# Designing a nanobody against HesB

The target was HesB, an iron-sulfur cluster assembly protein from Chloroflexota.

Target sequence: MSIEVTDNAKMELLKTLERLSLEDGQYLRLTTPPSWTGPGDFGIVLDTEQDFDTKIEFNEQVVLLINEQLLSQYEKVIFDFKETPEGLSFALDIY

Starting nanobody: QVQLVESGGGLVQAGGSLRLSCAASGSIYSNNVMGWYRQAPGKERELVAAISTGGSTNYADSVKGRFTISRDNAKNTVYLQMNSLKPEDTAVYYCNFRGYTDDLGLRIEINYWGKGTPVTVSS

Structure prediction before any mutation:
Amino acid sequence: MSIEVTDNAKMELLKTLERLSLEDGQYLRLTTPPSWTGPGDFGIVLDTEQDFDTKIEFNEQVVLLINEQLLSQYEKVIFDFKETPEGLSFALDIY
Amino acid sequence: QVQLVESGGGLVQAGGSLRLSCAASGSIYSNNVMGWYRQAPGKERELVAAISTGGSTNYADSVKGRFTISRDNAKNTVYLQMNSLKPEDTAVYYCNFRGYTDDLGLRIEINYWGKGTPVTVSS
């Protein structure tokens, strides 16, 4: 198991989806390079469901897609929504 | 991916000094904060000192005046000079590399953690 998505993160992702006007079949995806082309090693993008996606659900809604290849790259990752030095934020902790 | 290599820990007598180093390599975020956290047995991990790429520093009250954090941006390396060490400074010291990503209005703090380097301060 390479990533944990906490209930705090799932709840905030659900709130985020309520604020976004996504079309049917669009999802949020946690991604890494080479698919992620922005700064750093991680990003969240809009995408359609693909083979070997893990669907993260909260209240029977899909709140995040994570591809199996991402899950295999890391030994331990925690994706949370918590107090950080910069205030309340999503946080990834990479061990 | 960011990789962190820590060094400089060990055993030292009270009143002594140690210098910790942590080198970051890989996918370095241009704006980042590097620093040191410590965890003593039975306690939560706590901030010791942090420094931004711009040189802004933050210290725990318990180490102010005794510890100095610095960095070499060209080497992506952070240093912690620990002077006037006390037995209460005994802990495992963890390097932290903190960056940020933002898309779709979703700000994510990204924290990489080192494996830790033990520091023991004897009486």
């Amino acid at each position: 198991m390479s990533i944990e998505v906490t209930d705090n993160a799932k709840m905030e992702l659900l709130k985020t989806l309520e604020r976004l006007s996504l079309e049917d079949g669009q999802y949020l995806r946690l991604t890494t390079p080479p698919s992620w082309t922005g700064p750093g090693d991680f990003g969240i993008v809009l995408d359609t469901e693909q083979d070997f996606d893990t669907k993260i659900e909260f209240n029977e809604q899909v709140v995040l897609l994570i591809n199996e290849q991402l899950l295999s790259q890391y030994e331990k990752v925690i994706f949370d929504f918590k107090e950080t030095p910069e205030g309340l934020s999503f946080a990834l902790d990479i061990y | 991916q960011v990789q962190l290599v820590e060094s400089g820990g060990g055993l030292v007598q009270a009143g002594g000094s140690l210098r910790l180093s942590c080198a970051a390599s890989g996918s370095i975020y241009s704006n980042n904060v590097m620093g040191w956290y410590r965890q003593a047995p039975g306690k939560e991990r706590e901030l010791v000192a942090a420094i931004s790429t711009g040189g802004s520093t933050n210290y725990a009250d318990s180490v102010k005046g005794r510890f100095t954090i610095s960095r070499d941006n060209a080497k992506n390396t952070v240093y912690l000079q620990m002077n006037s060490l006390k037995p209460e400074d005994t802990a495992v010291y963890y390097c932290n590399f903190r960056g940020y990503t933002d898309d779709l209005g979703l700000r994510i703090e990204i924290n990489y953690w080192g494996k830790g380097t033990p520091v023991t301060v004897s009486s």

The site on HesB comprised a loop from W36 to F42, a hydrophobic strand containing I44 to L46, and a strand edge from S89 to I94. The nanobody's long third binding loop, CDR3, reached all three, with binder E109, N111 and the adjoining framework residue W113 hydrogen bonding to that edge, backbone to backbone. CDR1 and the binder's N-terminus gathered around target D41.

All structures and binding outcomes here were computed, and none was measured. Numbering runs sequentially along each chain, without an antibody scheme. Each mutant was made from, and compared with, the running best, initially the starting nanobody.

## L106I + I110N

I'd call L106I + I110N a predicted loser for binding. Binder L106 had rested against target T16, I44 and F90, and binder I110 against target F42 and L92. The mutant could not be placed reliably, but polar asparagine was plausibly a poor match for those hydrophobic neighbors.

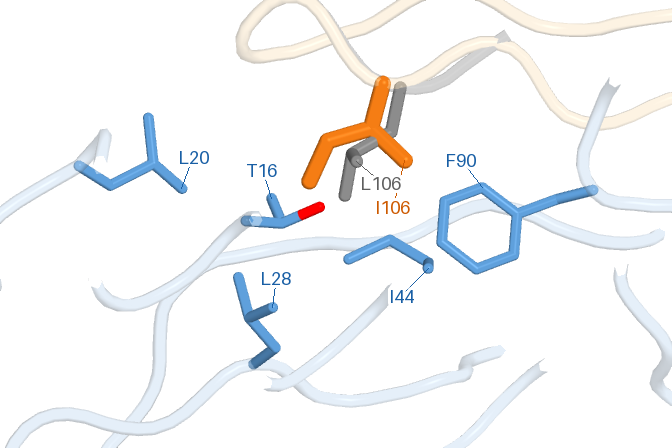
L106I near target T16, I44 and F90, with the old side chain gray, the new one orange and target residues blue. Only one of the repeated predictions is pictured each time, with dashes for its possible hydrogen bonds; the description keeps to bonds found in a majority of the models.

## T101M + I108Q

With T101M + I108Q, the binder was expected to bind much less strongly. Binder T101 had hydrogen bonded to the backbone of target F42, while binder I108 lay among target I44, F90, A91 and L92. No dependable pose emerged. Burying a glutamine amide in that greasy patch may have been costly, and methionine lacked threonine's hydroxyl.

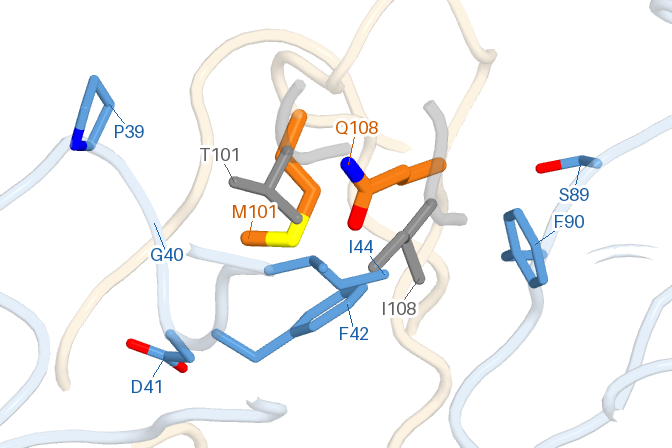
T101M + I108Q with target F42, I44 and F90.

## Y29P + L104E

For Y29P + L104E, the predicted call was reduced binding. In CDR1, Y29 had contacted target P39, G40 and D41, while binder L104 covered target I44, V45 and L46. The new arrangement was uncertain. Either a charge on the hydrophobic strand or a proline constraining CDR1 could have been responsible.

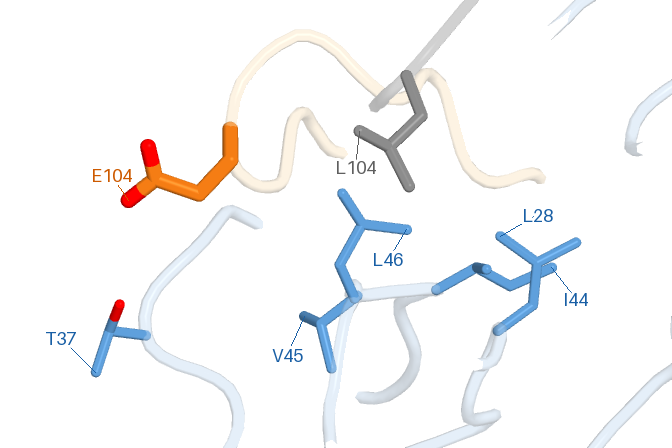
L104E laid onto the earlier design's pose, beside target I44, V45 and L46.

## D103G + L106Y

I'd call D103G + L106Y about neutral for predicted binding. Glycine gave up the aspartate's contact with target W36 and only grazed target I44. Tyrosine added hydrogen bonds to target E12 and T16, while some packing against target T84 to E86 disappeared. Gains and losses may have canceled, and the starting nanobody remained the running best.

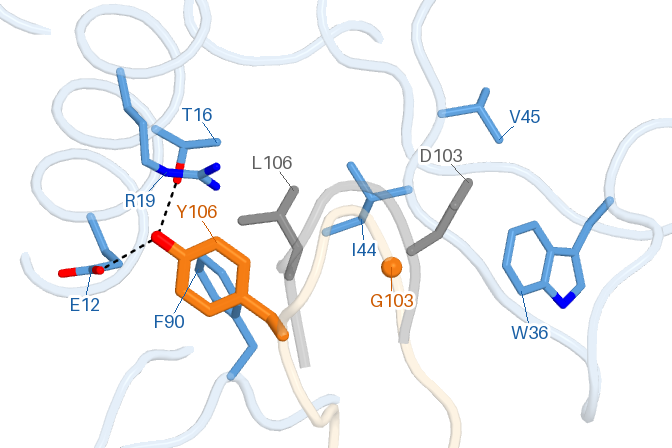
D103G + L106Y with target E12, T16, W36, I44 and F90.

## D103S

Given D103S alone, the binder was predicted to bind far more strongly. Serine kept the contact with target W36, settled against target I44 and hydrogen bonded to its backbone. Nearby, binder T101 gained a bond to the backbone of target P39. A small, neutral hydroxyl probably suited this strand better than a carboxylate, which is expensive to strip of water. This mutant became the running best.

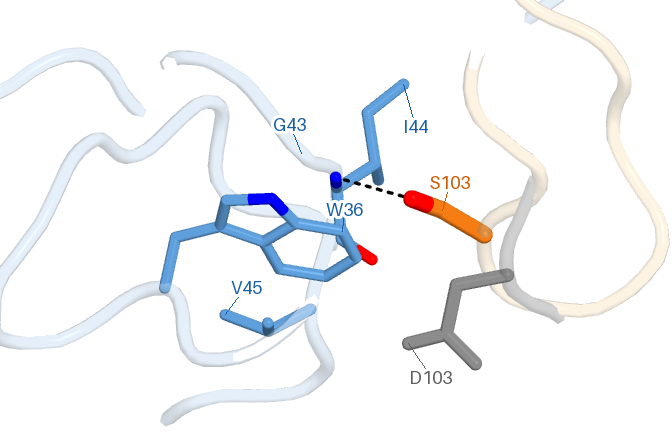
D103S beside target W36, G43, I44 and V45.

## T101V + I108F

The computed call on T101V + I108F was essentially unchanged binding. Valine still touched target W36 but lost threonine's bond to the target P39 backbone. Phenylalanine stayed against target I44 and F90, exchanging target L92 for F79. The patch apparently accommodated a larger hydrophobe, but neither mutation was kept.

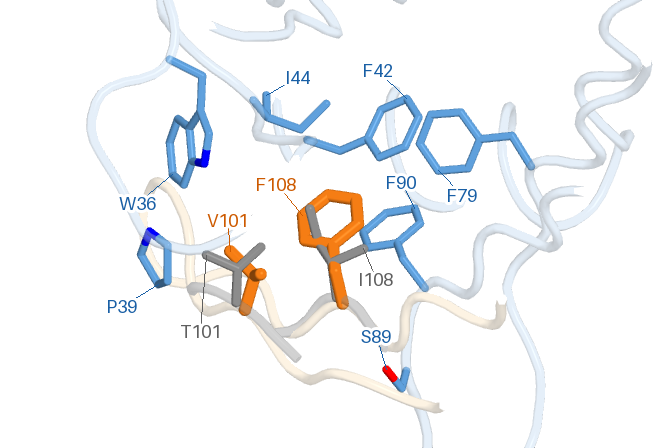
T101V + I108F with target W36, P39, I44, F79 and F90.

## T101S + N111V

I'd call T101S + N111V a heavy loser for predicted binding. Valine preserved asparagine's backbone bonds to target L92 and I94 and its contact with target D93. Serine traded target W36 and P39 for a bond to the F42 backbone, and binder S27 lost its bond to target D41. These modest shifts did not explain so large a drop.

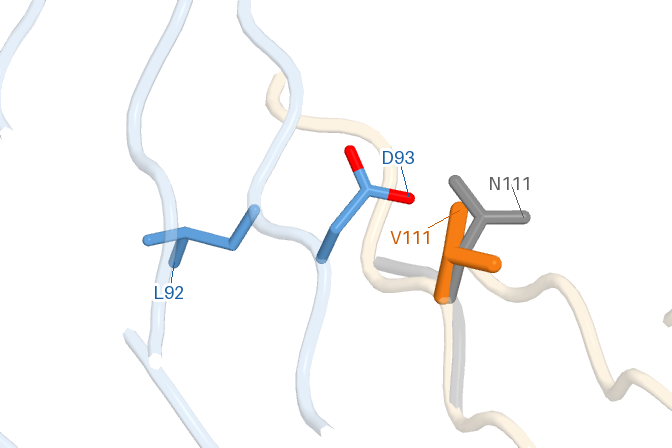
N111V beside target L92 and D93.

## R98F + S103F

Carrying R98F + S103F, the binder was expected to bind far less strongly. Binder R98 had only brushed target P85, and its replacement found no lasting partner. Binder F103 lay on target I44 and V45 without serine's hydrogen bond, while binder L104 lost contact with both. The ring may have crowded out its neighbor.

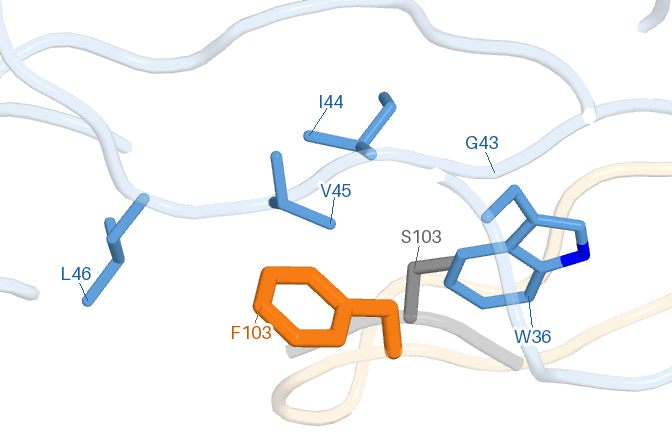
S103F with target W36, I44, V45 and L46.

## Y29S + E109V

For Y29S + E109V, the prediction was enhanced binding. Serine gave up tyrosine's contacts with target G40 and D41. Valine retained glutamate's contacts with target T84 and A91 and its backbone pairing with target F90 and L92. Binder R98 also gained a salt bridge to target E86. Valine's preference for strands, or less negative charge near that glutamate, may have helped, though neither mutation was tested alone. Both entered the running best.

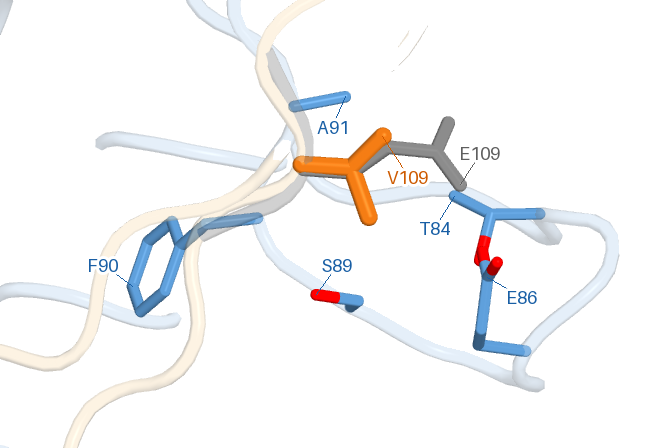
E109V among target T84, E86, F90 and A91.

## Y100P + L104I

I'd call Y100P + L104I a major predicted loss for binding. Binder Y100 had merely skimmed target P39 and G40, whereas binder L104 sat on target I44 to L46. With no trustworthy pose, the cause stayed open: proline might have distorted CDR3, or isoleucine's branching might have spoiled the fit.

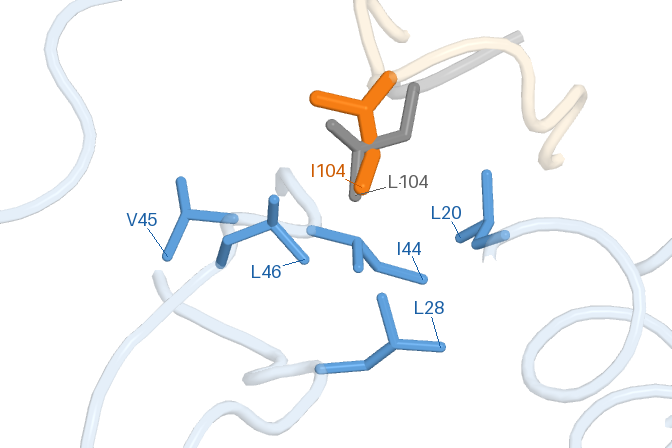
L104I near target L20, I44, V45 and L46.

## V33T + G99V

After V33T + G99V, the binder was predicted to bind more strongly. Position 33 in CDR1 made no persistent target contact before or after. Binder G99 had made none either, but valine reached target P39 and G40, and binder S29 gained a bond to the target G40 backbone. Valine plausibly filled a gap and stiffened CDR3, although an indirect contribution from V33T remained possible. The pair was carried forward.

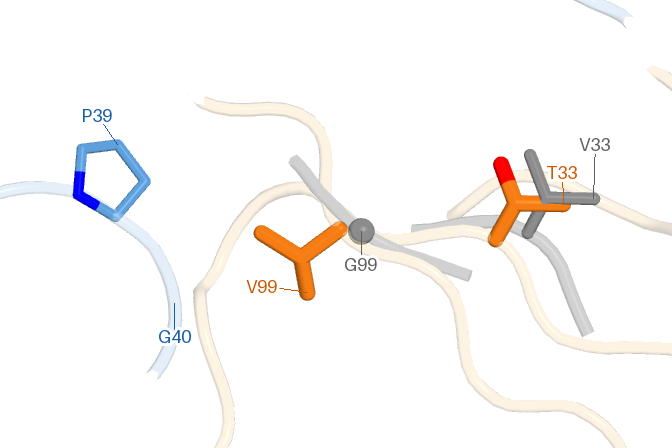
V33T + G99V with target P39 and G40.

## R98N + R107L

The predicted call on R98N + R107L was weaker binding. Asparagine lost the salt bridge to target E86 and the contact with target P85. Leucine kept the main-chain bonds to target S89 and F90 but lost arginine's bond to the target E86 backbone. This acidic loop seemed to prefer long, positive partners.

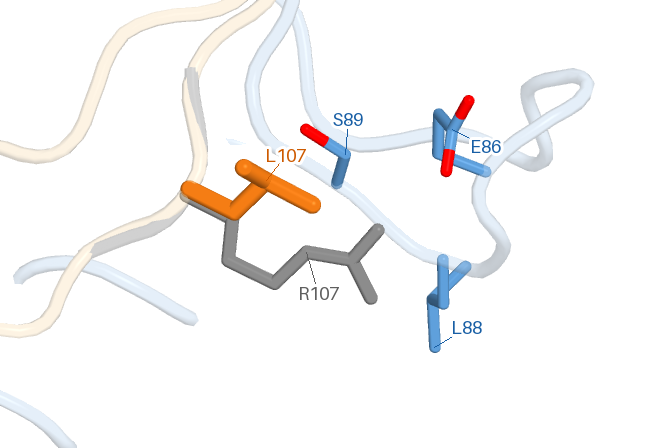
R107L beside target E86, L88 and S89.

## T101I + I110V

I'd call T101I + I110V a loser for modelled binding. Binder residue 101 moved from target P39 to F42, forfeiting its hydrogen bond. Valine kept target F42 but exchanged G40 for L92, and binder S29 also let go of target G40. A looser hold on that loop was a plausible cause.

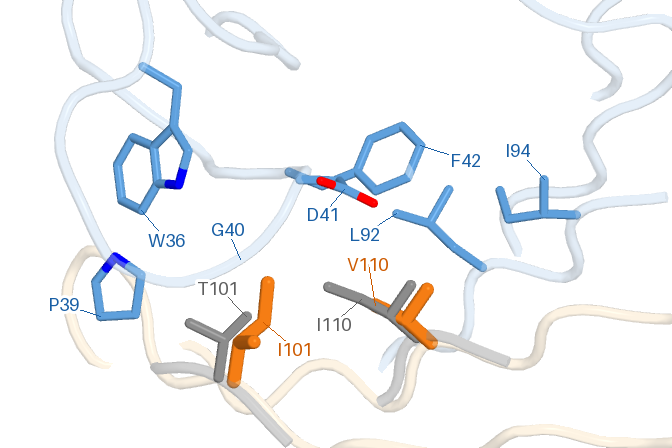
T101I + I110V with target P39, G40, F42 and L92.

## S29M + I110F

With S29M + I110F, the binder was expected to bind less strongly. Methionine touched target P39 and G40 but lacked serine's hydrogen bond. Phenylalanine stayed on target F42 and shifted from G40 to L92. Binder V99 lost its packing with target P39, and binder T101 its bond there, again suggesting a disturbed fit around the loop.

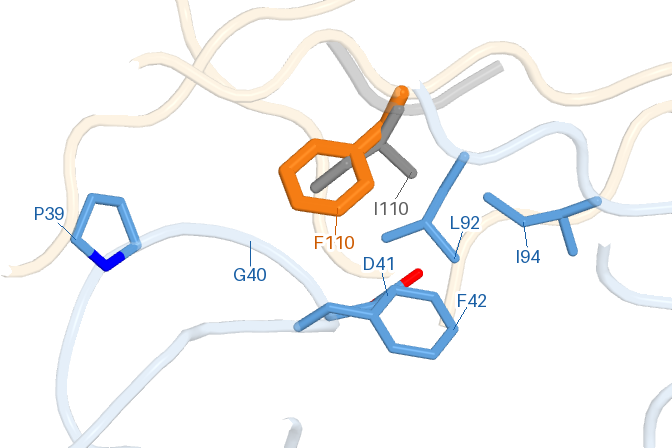
I110F near target G40, F42 and L92.

## S27R + Y112V

For S27R + Y112V, the prediction was little effect on binding. Both original side chains had hydrogen bonded to target D41, and both bonds vanished. Arginine instead reached target P33 and bonded to the target backbone at G38 and G40, perhaps compensating, while valine stayed against target I94. The running best was unchanged.

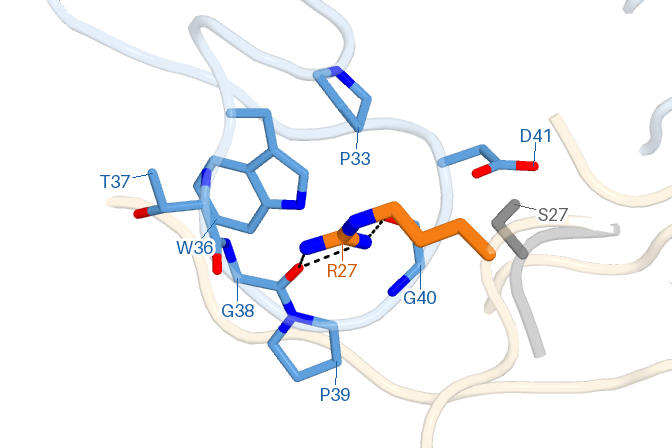
S27R with target P33, G38, G40 and D41.

## L104Y

I'd call L104Y a predicted loser for binding. Tyrosine kept target V45 and L46 and reached target L20, but lost leucine's contact with target I44. Packing at target P39 and G40 also thinned. Since the glutamate and isoleucine mutants had fared poorly too, albeit with other mutations present, leucine's particular shape probably mattered alongside its hydrophobicity.

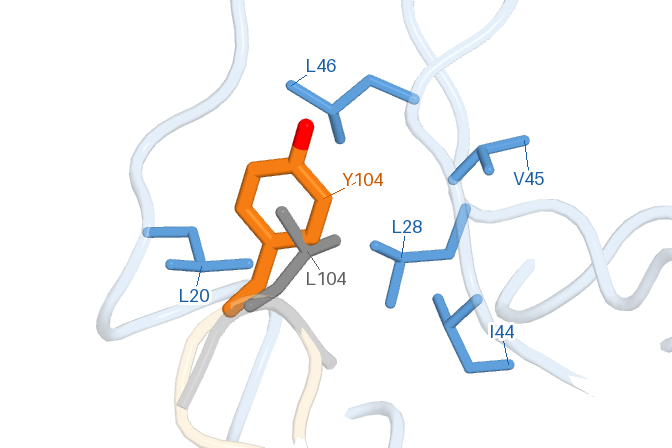
L104Y among target L20, I44, V45 and L46.

## The final design

The overall best carried Y29S + V33T + G99V + D103S + E109V. Its interface was confidently modelled, and its predicted binding was far better than the starting nanobody's.

Final sequence: QVQLVESGGGLVQAGGSLRLSCAASGSISSNNTMGWYRQAPGKERELVAAISTGGSTNYADSVKGRFTISRDNAKNTVYLQMNSLKPEDTAVYYCNFRVYTDSLGLRIVINYWGKGTPVTVSS

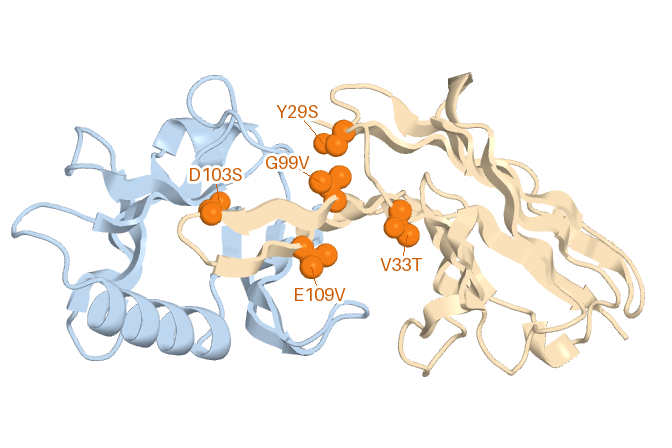
The final complex, with HesB pale blue, the nanobody pale orange and side chains that differ from the start as orange spheres.

## What HesB wanted from a binder

The predictions favored a CDR3 that paired with the target's F90 to I94 strand through the backbone of binder positions 109, 111 and 113, while covering the adjacent hydrophobic surface. On the binder, that meant leucine at 104, a substantial hydrophobe at 108, valine at 109 and isoleucine at 110.

Around the target's W36 to I44 stretch, they favored compact binder side chains: serine at 29, valine at 99, threonine at 101 and, most clearly, serine at 103. Binder arginines at 98 and 107 suited target E86.

The predictions argued against polar or charged replacements at binder positions 104, 108 and 110, aromatic rings at 103 and 104, proline at 29 or 100, and removing those arginines. Most of these lessons came from paired mutations, so only D103S and L104Y had individually established predicted effects.